Student: The residue that stands out in this site is the target's only tyrosine, at the end of a helix rich in positive charge. The target is an OmpA family membrane protein from Desulfuromonas soudanensis, possibly just one domain of it: MVEGHTDSVGPAAFNLQLSLIRAEKVRRTLIERYGVSAERVEARGFGESLPQADNSTPEGRQKNRRVLVRLLR

The binder is a nanobody, numbered sequentially rather than by an antibody scheme, and it starts as: QVQLVESGGGLVQAGGSLRLSCAVSGRTFNTVEMGWFRQAPGKEREFVATIFVIDDNTLYADSVKGRFTISRDTAKNMVFLQMNSLKIEDTALYYCAVSKLRVQRGDLVTFEGDYWGQGTQVTVSS

In silico complex, binder last:
């Protein structure tokens, strides 16, 4: 029988797409509002592919909706 | 230190409309997203809609797409959720939320729902 909490379940493609959109908005904010050079900013969304926390809890699901924007040297 | 106050909830018949408002005050300089979440009894809080501060682009949960519209008034520091064609399953406590930019070397974590209001109840009846 299926198990794992249903609340952590969403289409992986949708969660990844949302993460990528958020990452790009953060990248633009750093460039346009904070003056960071475009070549210094790398943006990725992770969706559910690299969980940092327990998806069976609301707090874990919140943390797993993270985006990664990396400042390059 | 952001303060959020929701209003506009109430009882409405299925097919009806409501408009939720959120007054946002305090230190909002580094806000990157403003949005709405909801929590039905016995269920976990779920994403409803968000608007990005940088370009006012919007995203919606599939369950509300085409029926709900998020917007904001920058001069009044308000966020709105226009809810049309309401269904019984839209019944929930609706929360306004904002997320601030967090920048760390190597990683950046955003949209954690850093600040939340107390919520406004929406009840949809047959």
């Amino acid at each position: 029988m299926v198990e794992g909490h249903t609340d952590s379940v969403g289409p992986a493609a949708f969660n990844l797409q949302l993460s990528l959109i958020r990452a790009e908005k953060v990248r633009r904010t750093l460039i346009e509002r904070y003056g960071v050079s475009a070549e210094r900013v790398e943006a990725r969304g992770f969706g559910e592919s690299l969980p940092q926390a327990d998806n069976s809890t609301p707090e874990g699901r919140q943390k797993n909706r993270r985006v990664l924007v990396r400042l390059l040297r | 230190q952001v303060q959020l106050v929701e209003s506009g909830g109430g009882l409405v018949q299925a097919g009806g409309s409501l408009r939720l408002s959120c007054a946002v005050s305090g230190r909002t300089f580094n806000t990157v997203e403003m949005g709405w979440f909801r929590q039905a009894p016995g269920k976990e809080r779920e994403f409803v809609a968000t608007i990005f501060v940088i370009d006012d682009n919007t995203l919606y949960a599939d369950s509300v797409k085409g029926r709900f519209t998020i917007s904001r008034d920058t001069a009044k520091n308000m966020v709105f959720l226009q809810m049309n064609s309401l269904k019984i399953e839209d019944t929930a406590l609706y929360y306004c939320a904002v997320s601030k930019l967090r920048v760390q070397r190597g990683d950046l974590v955003t949209f954690e729902g850093d600040y939340w209001g107390q919520g406004t109840q929406v009840t949809v009846s047959s």

Tutor: All structures and binding effects here are inferred by computation, not observed. That tyrosine is the target's Tyr34, and the nanobody's Phe29 rests against it. Along the same helix, the nanobody's Glu33 pairs with Arg22, and its Asp55 with Lys25 and Arg28. Substituted residues always belong to the nanobody and their partners to the target. Each mutant is built on, and compared with, the best design so far, the incumbent.

Student: Leu108 and Glu112, in CDR3, have no steady partners. Would L108F with E112S strengthen the grip?

Tutor: No, predicted binding stays roughly where it was, so the starting design remains the incumbent. The pose shifts: Phe108 meets the target's Leu30, Val69 and Leu71 and forms a backbone hydrogen bond with Val69, while Ser112 only grazes the surface. The nanobody's Phe29 loses Tyr34, which may offset the gains.

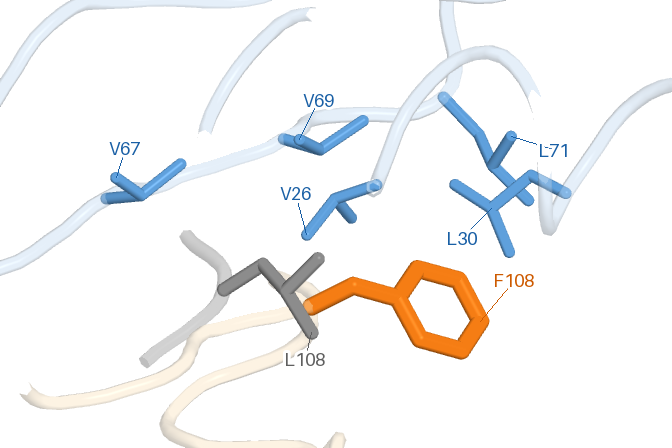
L108F near target Leu30, Val69 and Leu71, with the old side chain gray, the new one orange and target residues blue. Dashes in these pictures mark polar contacts in a single prediction; only those that persist from model to model count as bonds in the text.

Student: Thr110, also in CDR3, has no lasting contact. True or false: T110L makes a weaker binder.

Tutor: False, it is predicted to be stronger, and this mutant becomes the incumbent. The pose moves, and Leu110 lies against the target's strand at Val67, hydrogen bonding backbone to backbone. The nanobody's Val109 gains Leu68, Phe111 reaches Lys63, and Glu112 forms a salt bridge with Arg22. A greasier side chain probably helps seat CDR3 along the strand.

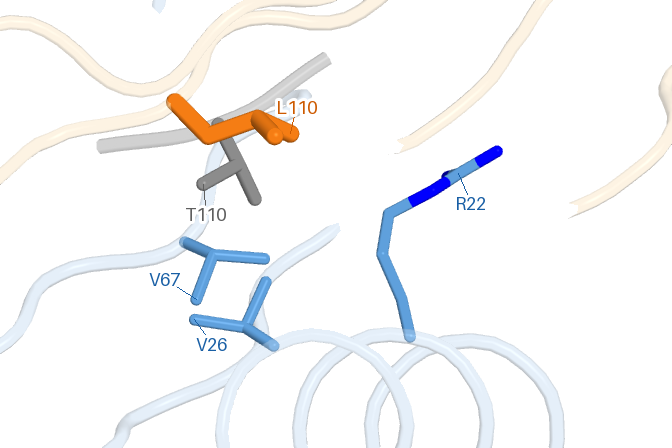
T110L with target Arg22, Val26 and Val67.

Student: In CDR2, Ile54 touches Lys25, Arg28, Glu32 and Arg33, and Asn57 touches Lys25. Is I54H with N57V favourable or unfavourable?

Tutor: Unfavourable in the prediction. His54 keeps Arg28 and hydrogen bonds to Glu32 but loses Lys25 and Arg33, while Val57 still meets Lys25. Isoleucine may fit the nonpolar stems of those long side chains better, though either substitution could be responsible.

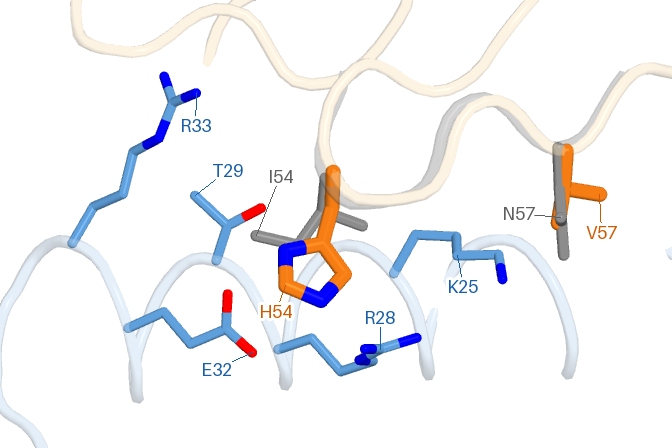
I54H and N57V with target Lys25, Arg28, Glu32 and Arg33.

Student: Phe52 of CDR2 lies on Ile21 and Lys25, and Asp107 of CDR3 brushes Val69. Does F52D with D107W improve complementarity?

Tutor: No, predicted binding worsens greatly, and no dependable complex emerges. Losing the ring against Ile21 is a plausible cause, but so is the bulk of tryptophan beside the strand.

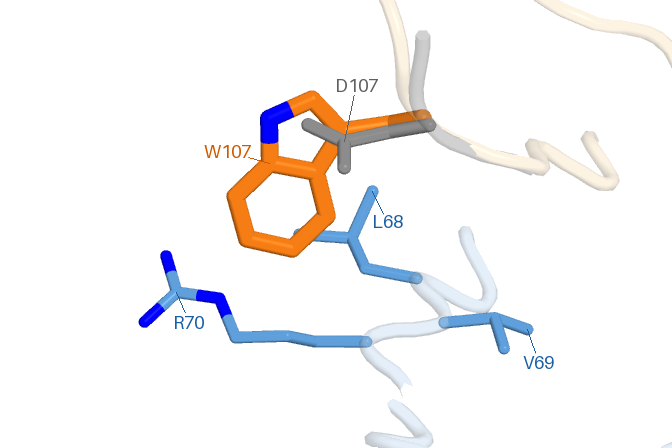
D107W with target Leu68, Val69 and Arg70.

Student: Ile54 spans the helix from Lys25 to Arg33, and Phe111 rests on Lys63 and Arg66. Would I54V with F111V tighten the hold?

Tutor: No, the modelled grip weakens. Val54 retains only Arg28, and Val111 touches Gln62 in place of the former partners. Both shorter side chains seem to lack reach, although their effects cannot be separated.

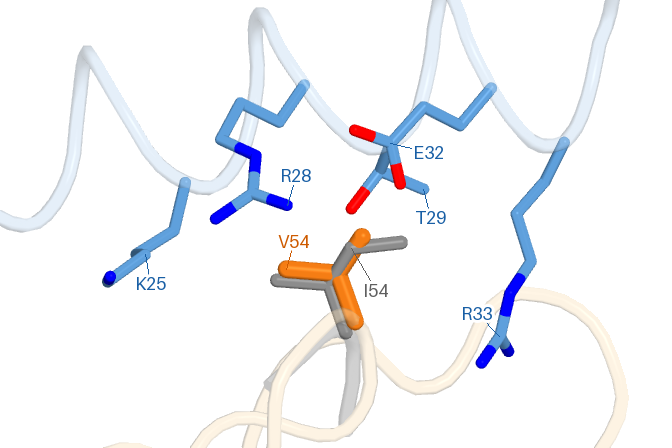
I54V with target Lys25, Arg28, Glu32 and Arg33.

Student: Back to Phe52, over Ile21 and Lys25. True or false: F52Q alone weakens the binder.

Tutor: True, it is predicted to be far weaker, with no reliable placement on the target. This single substitution shows that the position matters. Flexible, polar glutamine probably cannot replace a flat ring covering the isoleucine and the lysine's stem.

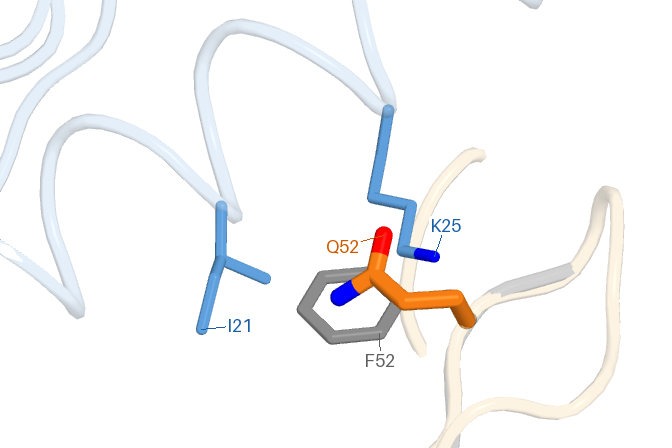
F52Q overlaid on the incumbent's pose, with target Ile21 and Lys25.

Student: Glu33 in CDR1 forms a salt bridge with Arg22, and Phe111 contacts Lys63 and Arg66. How does E33D with F111L rate, favourable or unfavourable?

Tutor: Strongly unfavourable, as computed, and the binding mode becomes uncertain. Aspartate keeps the charge but may fall short of Arg22, and leucine gives up the aromatic face. Either could account for the loss.

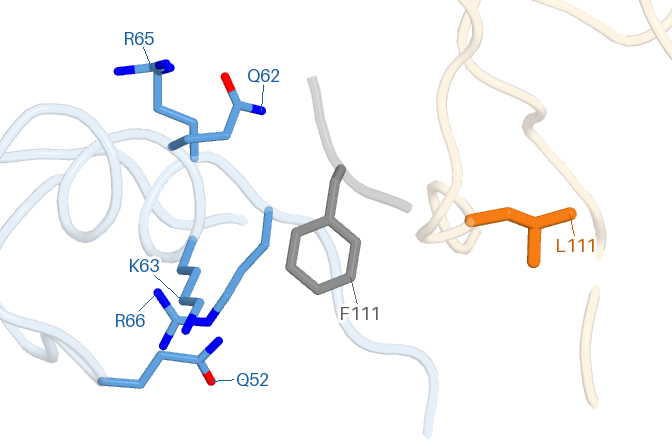
F111L overlaid on the incumbent's pose, with target Gln62, Lys63 and Arg66.

Student: Phe29 in CDR1 sits against Tyr34. Does F29I make a better fit?

Tutor: No, expected binding is much worse, and no convincing pose is found. Isoleucine is hydrophobic too, so shape probably matters, either for the contact between rings or for holding CDR1 in place.

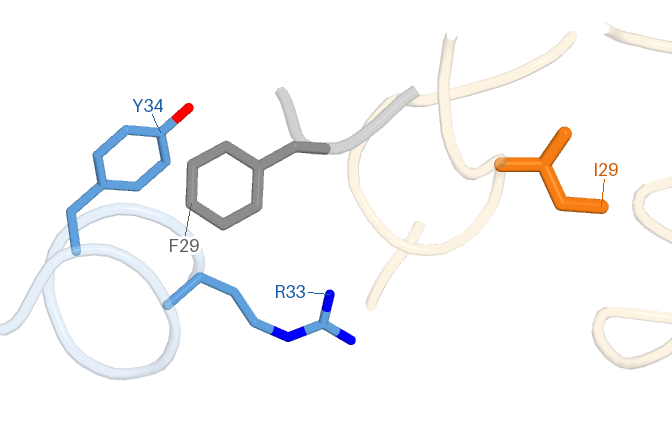
F29I overlaid on the incumbent's pose, with target Arg33 and Tyr34.

Student: Ile54 lies among Lys25, Arg28, Glu32 and Arg33, and Leu110 lies along Val67. Would I54R with L110Q strengthen the grip?

Tutor: No, the predicted grip is far weaker, with no trustworthy arrangement of the pair. Arginine would bring positive charge to an already positive patch, and glutamine would put a polar group against valine. Both are plausible liabilities.

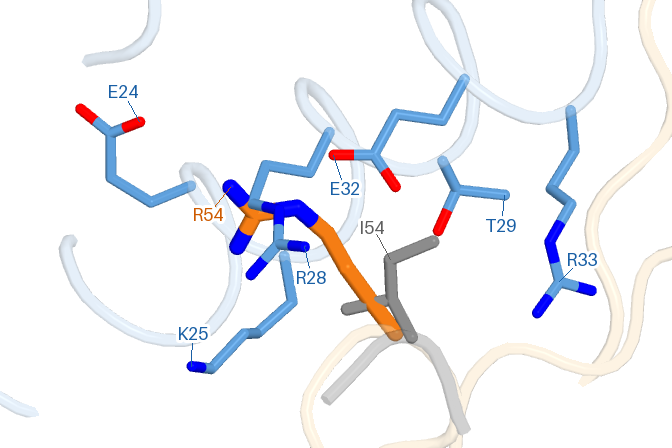
I54R overlaid on the incumbent's pose, with target Lys25, Arg28, Glu32 and Arg33.

Student: Asn30 in CDR1 just skims Tyr34, and Phe111 leans on Lys63 and Arg66. True or false: N30L with F111Y gives a weaker binder.

Tutor: False, the modelled binding is stronger, and both substitutions enter the incumbent. The nanobody's Leu30 nestles against Tyr34 and hydrogen bonds to it through its backbone, while Tyr111 keeps the old partners. The nanobody's Leu101 also gains the target's Val26 and Leu30, although framework Arg72 comes close to the like-charged Arg33. Fuller coverage of Tyr34 may help, but neither substitution is tested alone.

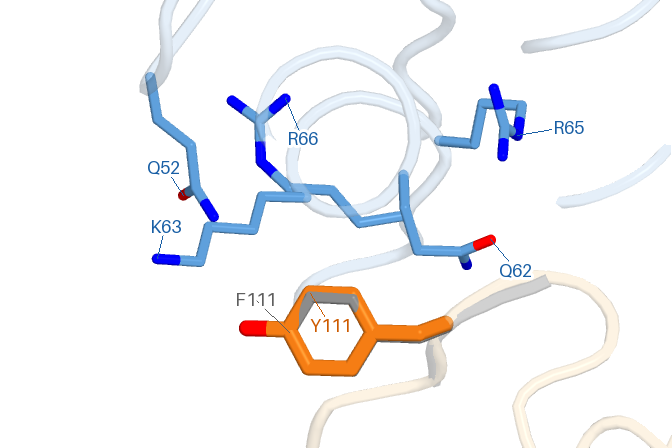
F111Y with target Gln62, Lys63 and Arg66.

Student: Phe52 now covers Ile21, Arg22 and Lys25, and Tyr111 meets Lys63 and Arg66. Is F52T with Y111F favourable or unfavourable?

Tutor: The prediction is very unfavourable, and leaves the docking unresolved. Earlier incumbents carry Phe111, so suspicion falls mainly on threonine, which is probably too small and polar for this stretch of helix.

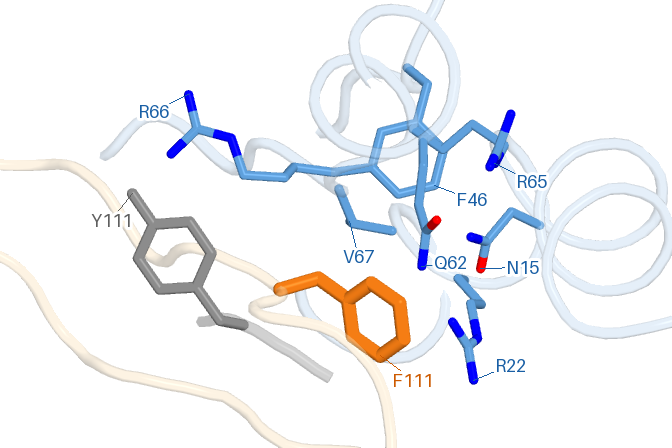
Y111F with target Arg22, Gln62, Arg65 and Arg66.

Student: In the incumbent, Leu108 and Leu110 lie against Val69 and Val67 respectively, each with a backbone hydrogen bond. Does L108M with L110M improve complementarity?

Tutor: Yes, predicted binding improves, and this pair is carried forward. The backbone bonds survive, while Met108 adds the target's Leu30 and Met110 adds Val26. Longer, flexible methionines seem able to bridge the strand and the neighbouring helix, though the credit belongs to the pair.

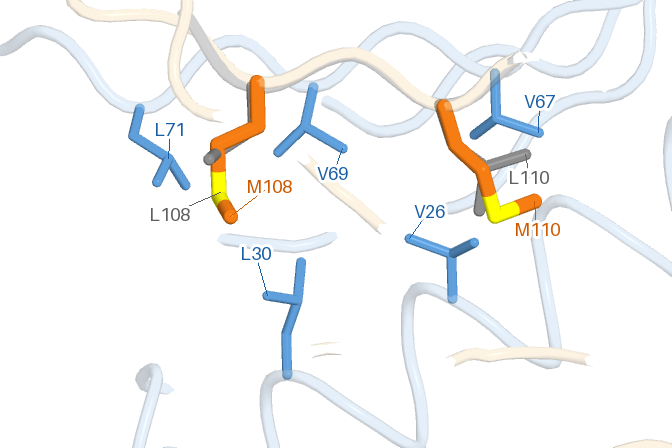
L108M and L110M with target Val26, Leu30, Val67 and Val69.

Student: Asn57 now makes only glancing contact with Lys25. Would N57F strengthen the hold?

Tutor: No, computed binding stays about level, and the incumbent stands. Phe57 settles on Ile21 and Lys25, but the nanobody's Val32 loses Lys25. The ring may simply trade one contact for another.

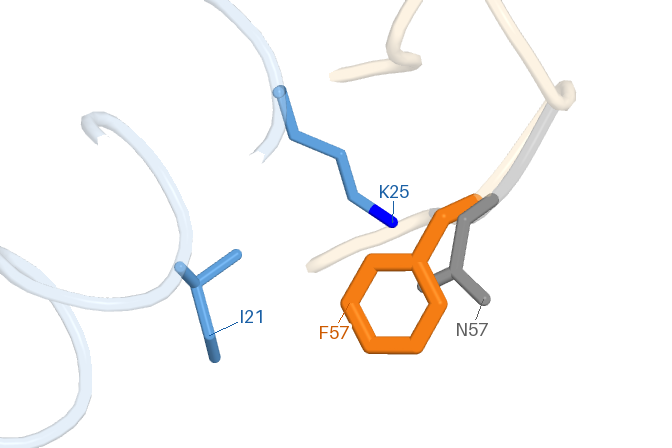
N57F with target Ile21 and Lys25.

Student: Phe29 still touches Tyr34, and Gln104 in CDR3 has no steady partner. True or false: F29I with Q104R weakens binding.

Tutor: True, the mutant is expected to be much weaker and has no well-defined pose. F29I alone does the same in an earlier incumbent, so this says little about Arg104 except that it offers no rescue.

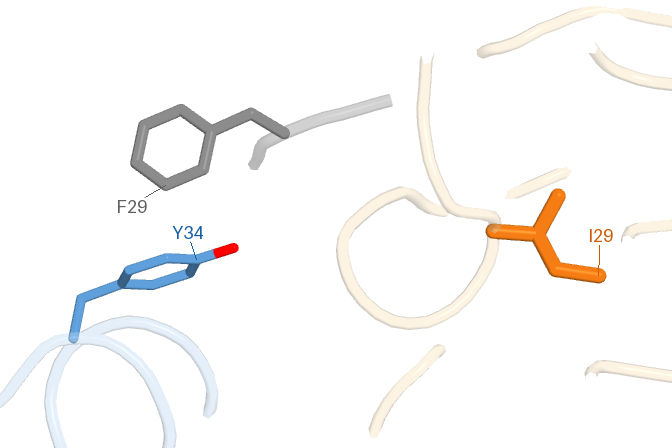
F29I overlaid on the incumbent's pose, with target Tyr34.

Student: In CDR3, Leu101 contacts Val26, and Asp107 now lies against Arg70. Is L101D with D107R favourable or unfavourable?

Tutor: Heavily unfavourable in the model, which cannot place the nanobody with confidence. Aspartate would put a charge against a hydrophobic valine, and arginine would face another arginine. Either might be enough.

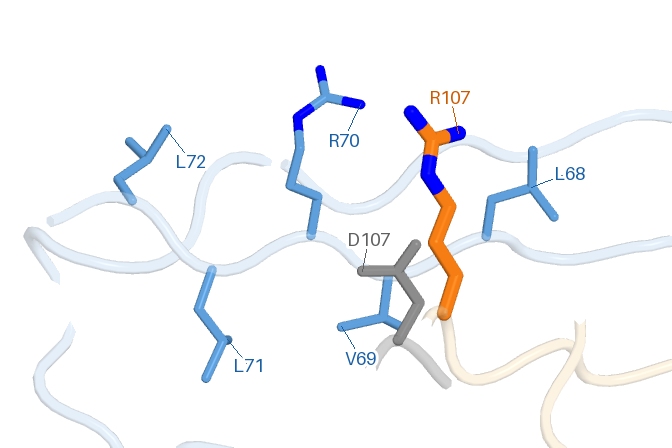
D107R with target Leu68, Val69 and Arg70.

Student: Take Leu101 on Val26 again, along with Gly106, which grazes Leu71. Does L101N with G106T improve the fit?

Tutor: No, predicted binding falls sharply, and no credible complex forms. Both polar replacements for Leu101 fare badly, suggesting that Val26 needs a nonpolar neighbour. Each comes with a second substitution, however, and here threonine could restrict a loop that relies on glycine's flexibility.

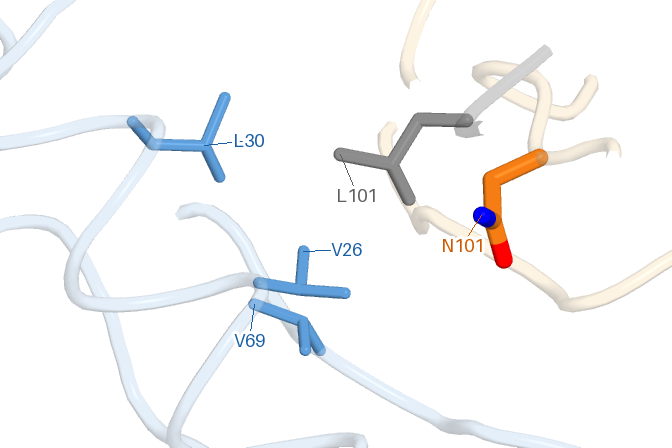
L101N with target Val26, Leu30 and Val69.

Student: Phe52 covers Ile21, Arg22 and Lys25, while Asp55 forms salt bridges with Lys25 and Arg28. Would F52Y with D55S strengthen the grip?

Tutor: No, the predicted grip is far weaker, and the pose cannot be pinned down. Serine cannot make those salt bridges, and tyrosine's hydroxyl may crowd the helix. The pairing leaves open whether tyrosine alone would be tolerated.

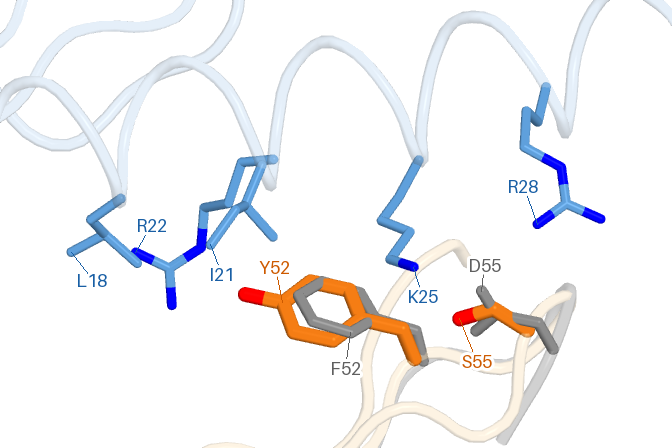
F52Y and D55S overlaid on the incumbent's pose, with target Ile21, Arg22, Lys25 and Arg28.

Student: Which design comes out best overall?

Tutor: The one carrying N30L, L108M, T110M and F111Y. It is predicted to bind far better than the start, with moderate confidence in its interface: QVQLVESGGGLVQAGGSLRLSCAVSGRTFLTVEMGWFRQAPGKEREFVATIFVIDDNTLYADSVKGRFTISRDTAKNMVFLQMNSLKIEDTALYYCAVSKLRVQRGDMVMYEGDYWGQGTQVTVSS

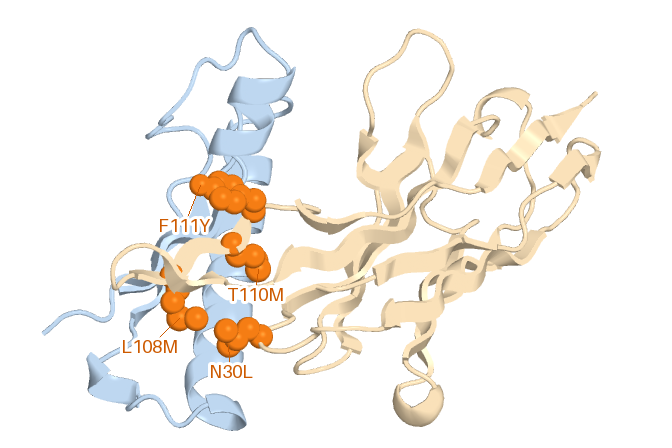
The final complex, with the target pale blue, the nanobody pale orange and side chains that differ from the start as orange spheres.

Student: So what does this target want from a binder?

Tutor: The predictions favor nonpolar contacts framed by acidic side chains. On the helix, they favor the nanobody's Phe29 and Leu30 at Tyr34, Phe52 over Ile21 and Lys25, and Ile54 among the long charged side chains. Phe29 and Phe52 have the clearest support, from single substitutions.

Along the strand, they favor CDR3 pairing its backbone with the target's Val67 and Val69. Methionines at 108 and 110 reach across to the helix, Leu101 covers Val26, and an aromatic residue at 111 rests on Lys63 and Arg66. The nanobody's acids answer the target's positive charges: Glu33 and Glu112 at Arg22, Glu112 also at Arg65, Asp55 at Lys25 and Arg28, and framework Glu44 at Arg61.

The predictions argue against losing the rings at 29 and 52. Less directly, since these changes come in pairs, they discourage polar residues at 101 and 110, smaller ones at 54 and 111, shortened or missing acids at 33 and 55, and new arginines facing the target's own. Added bulk brings no predicted gain in the mutants where it comes at the cost of an existing contact.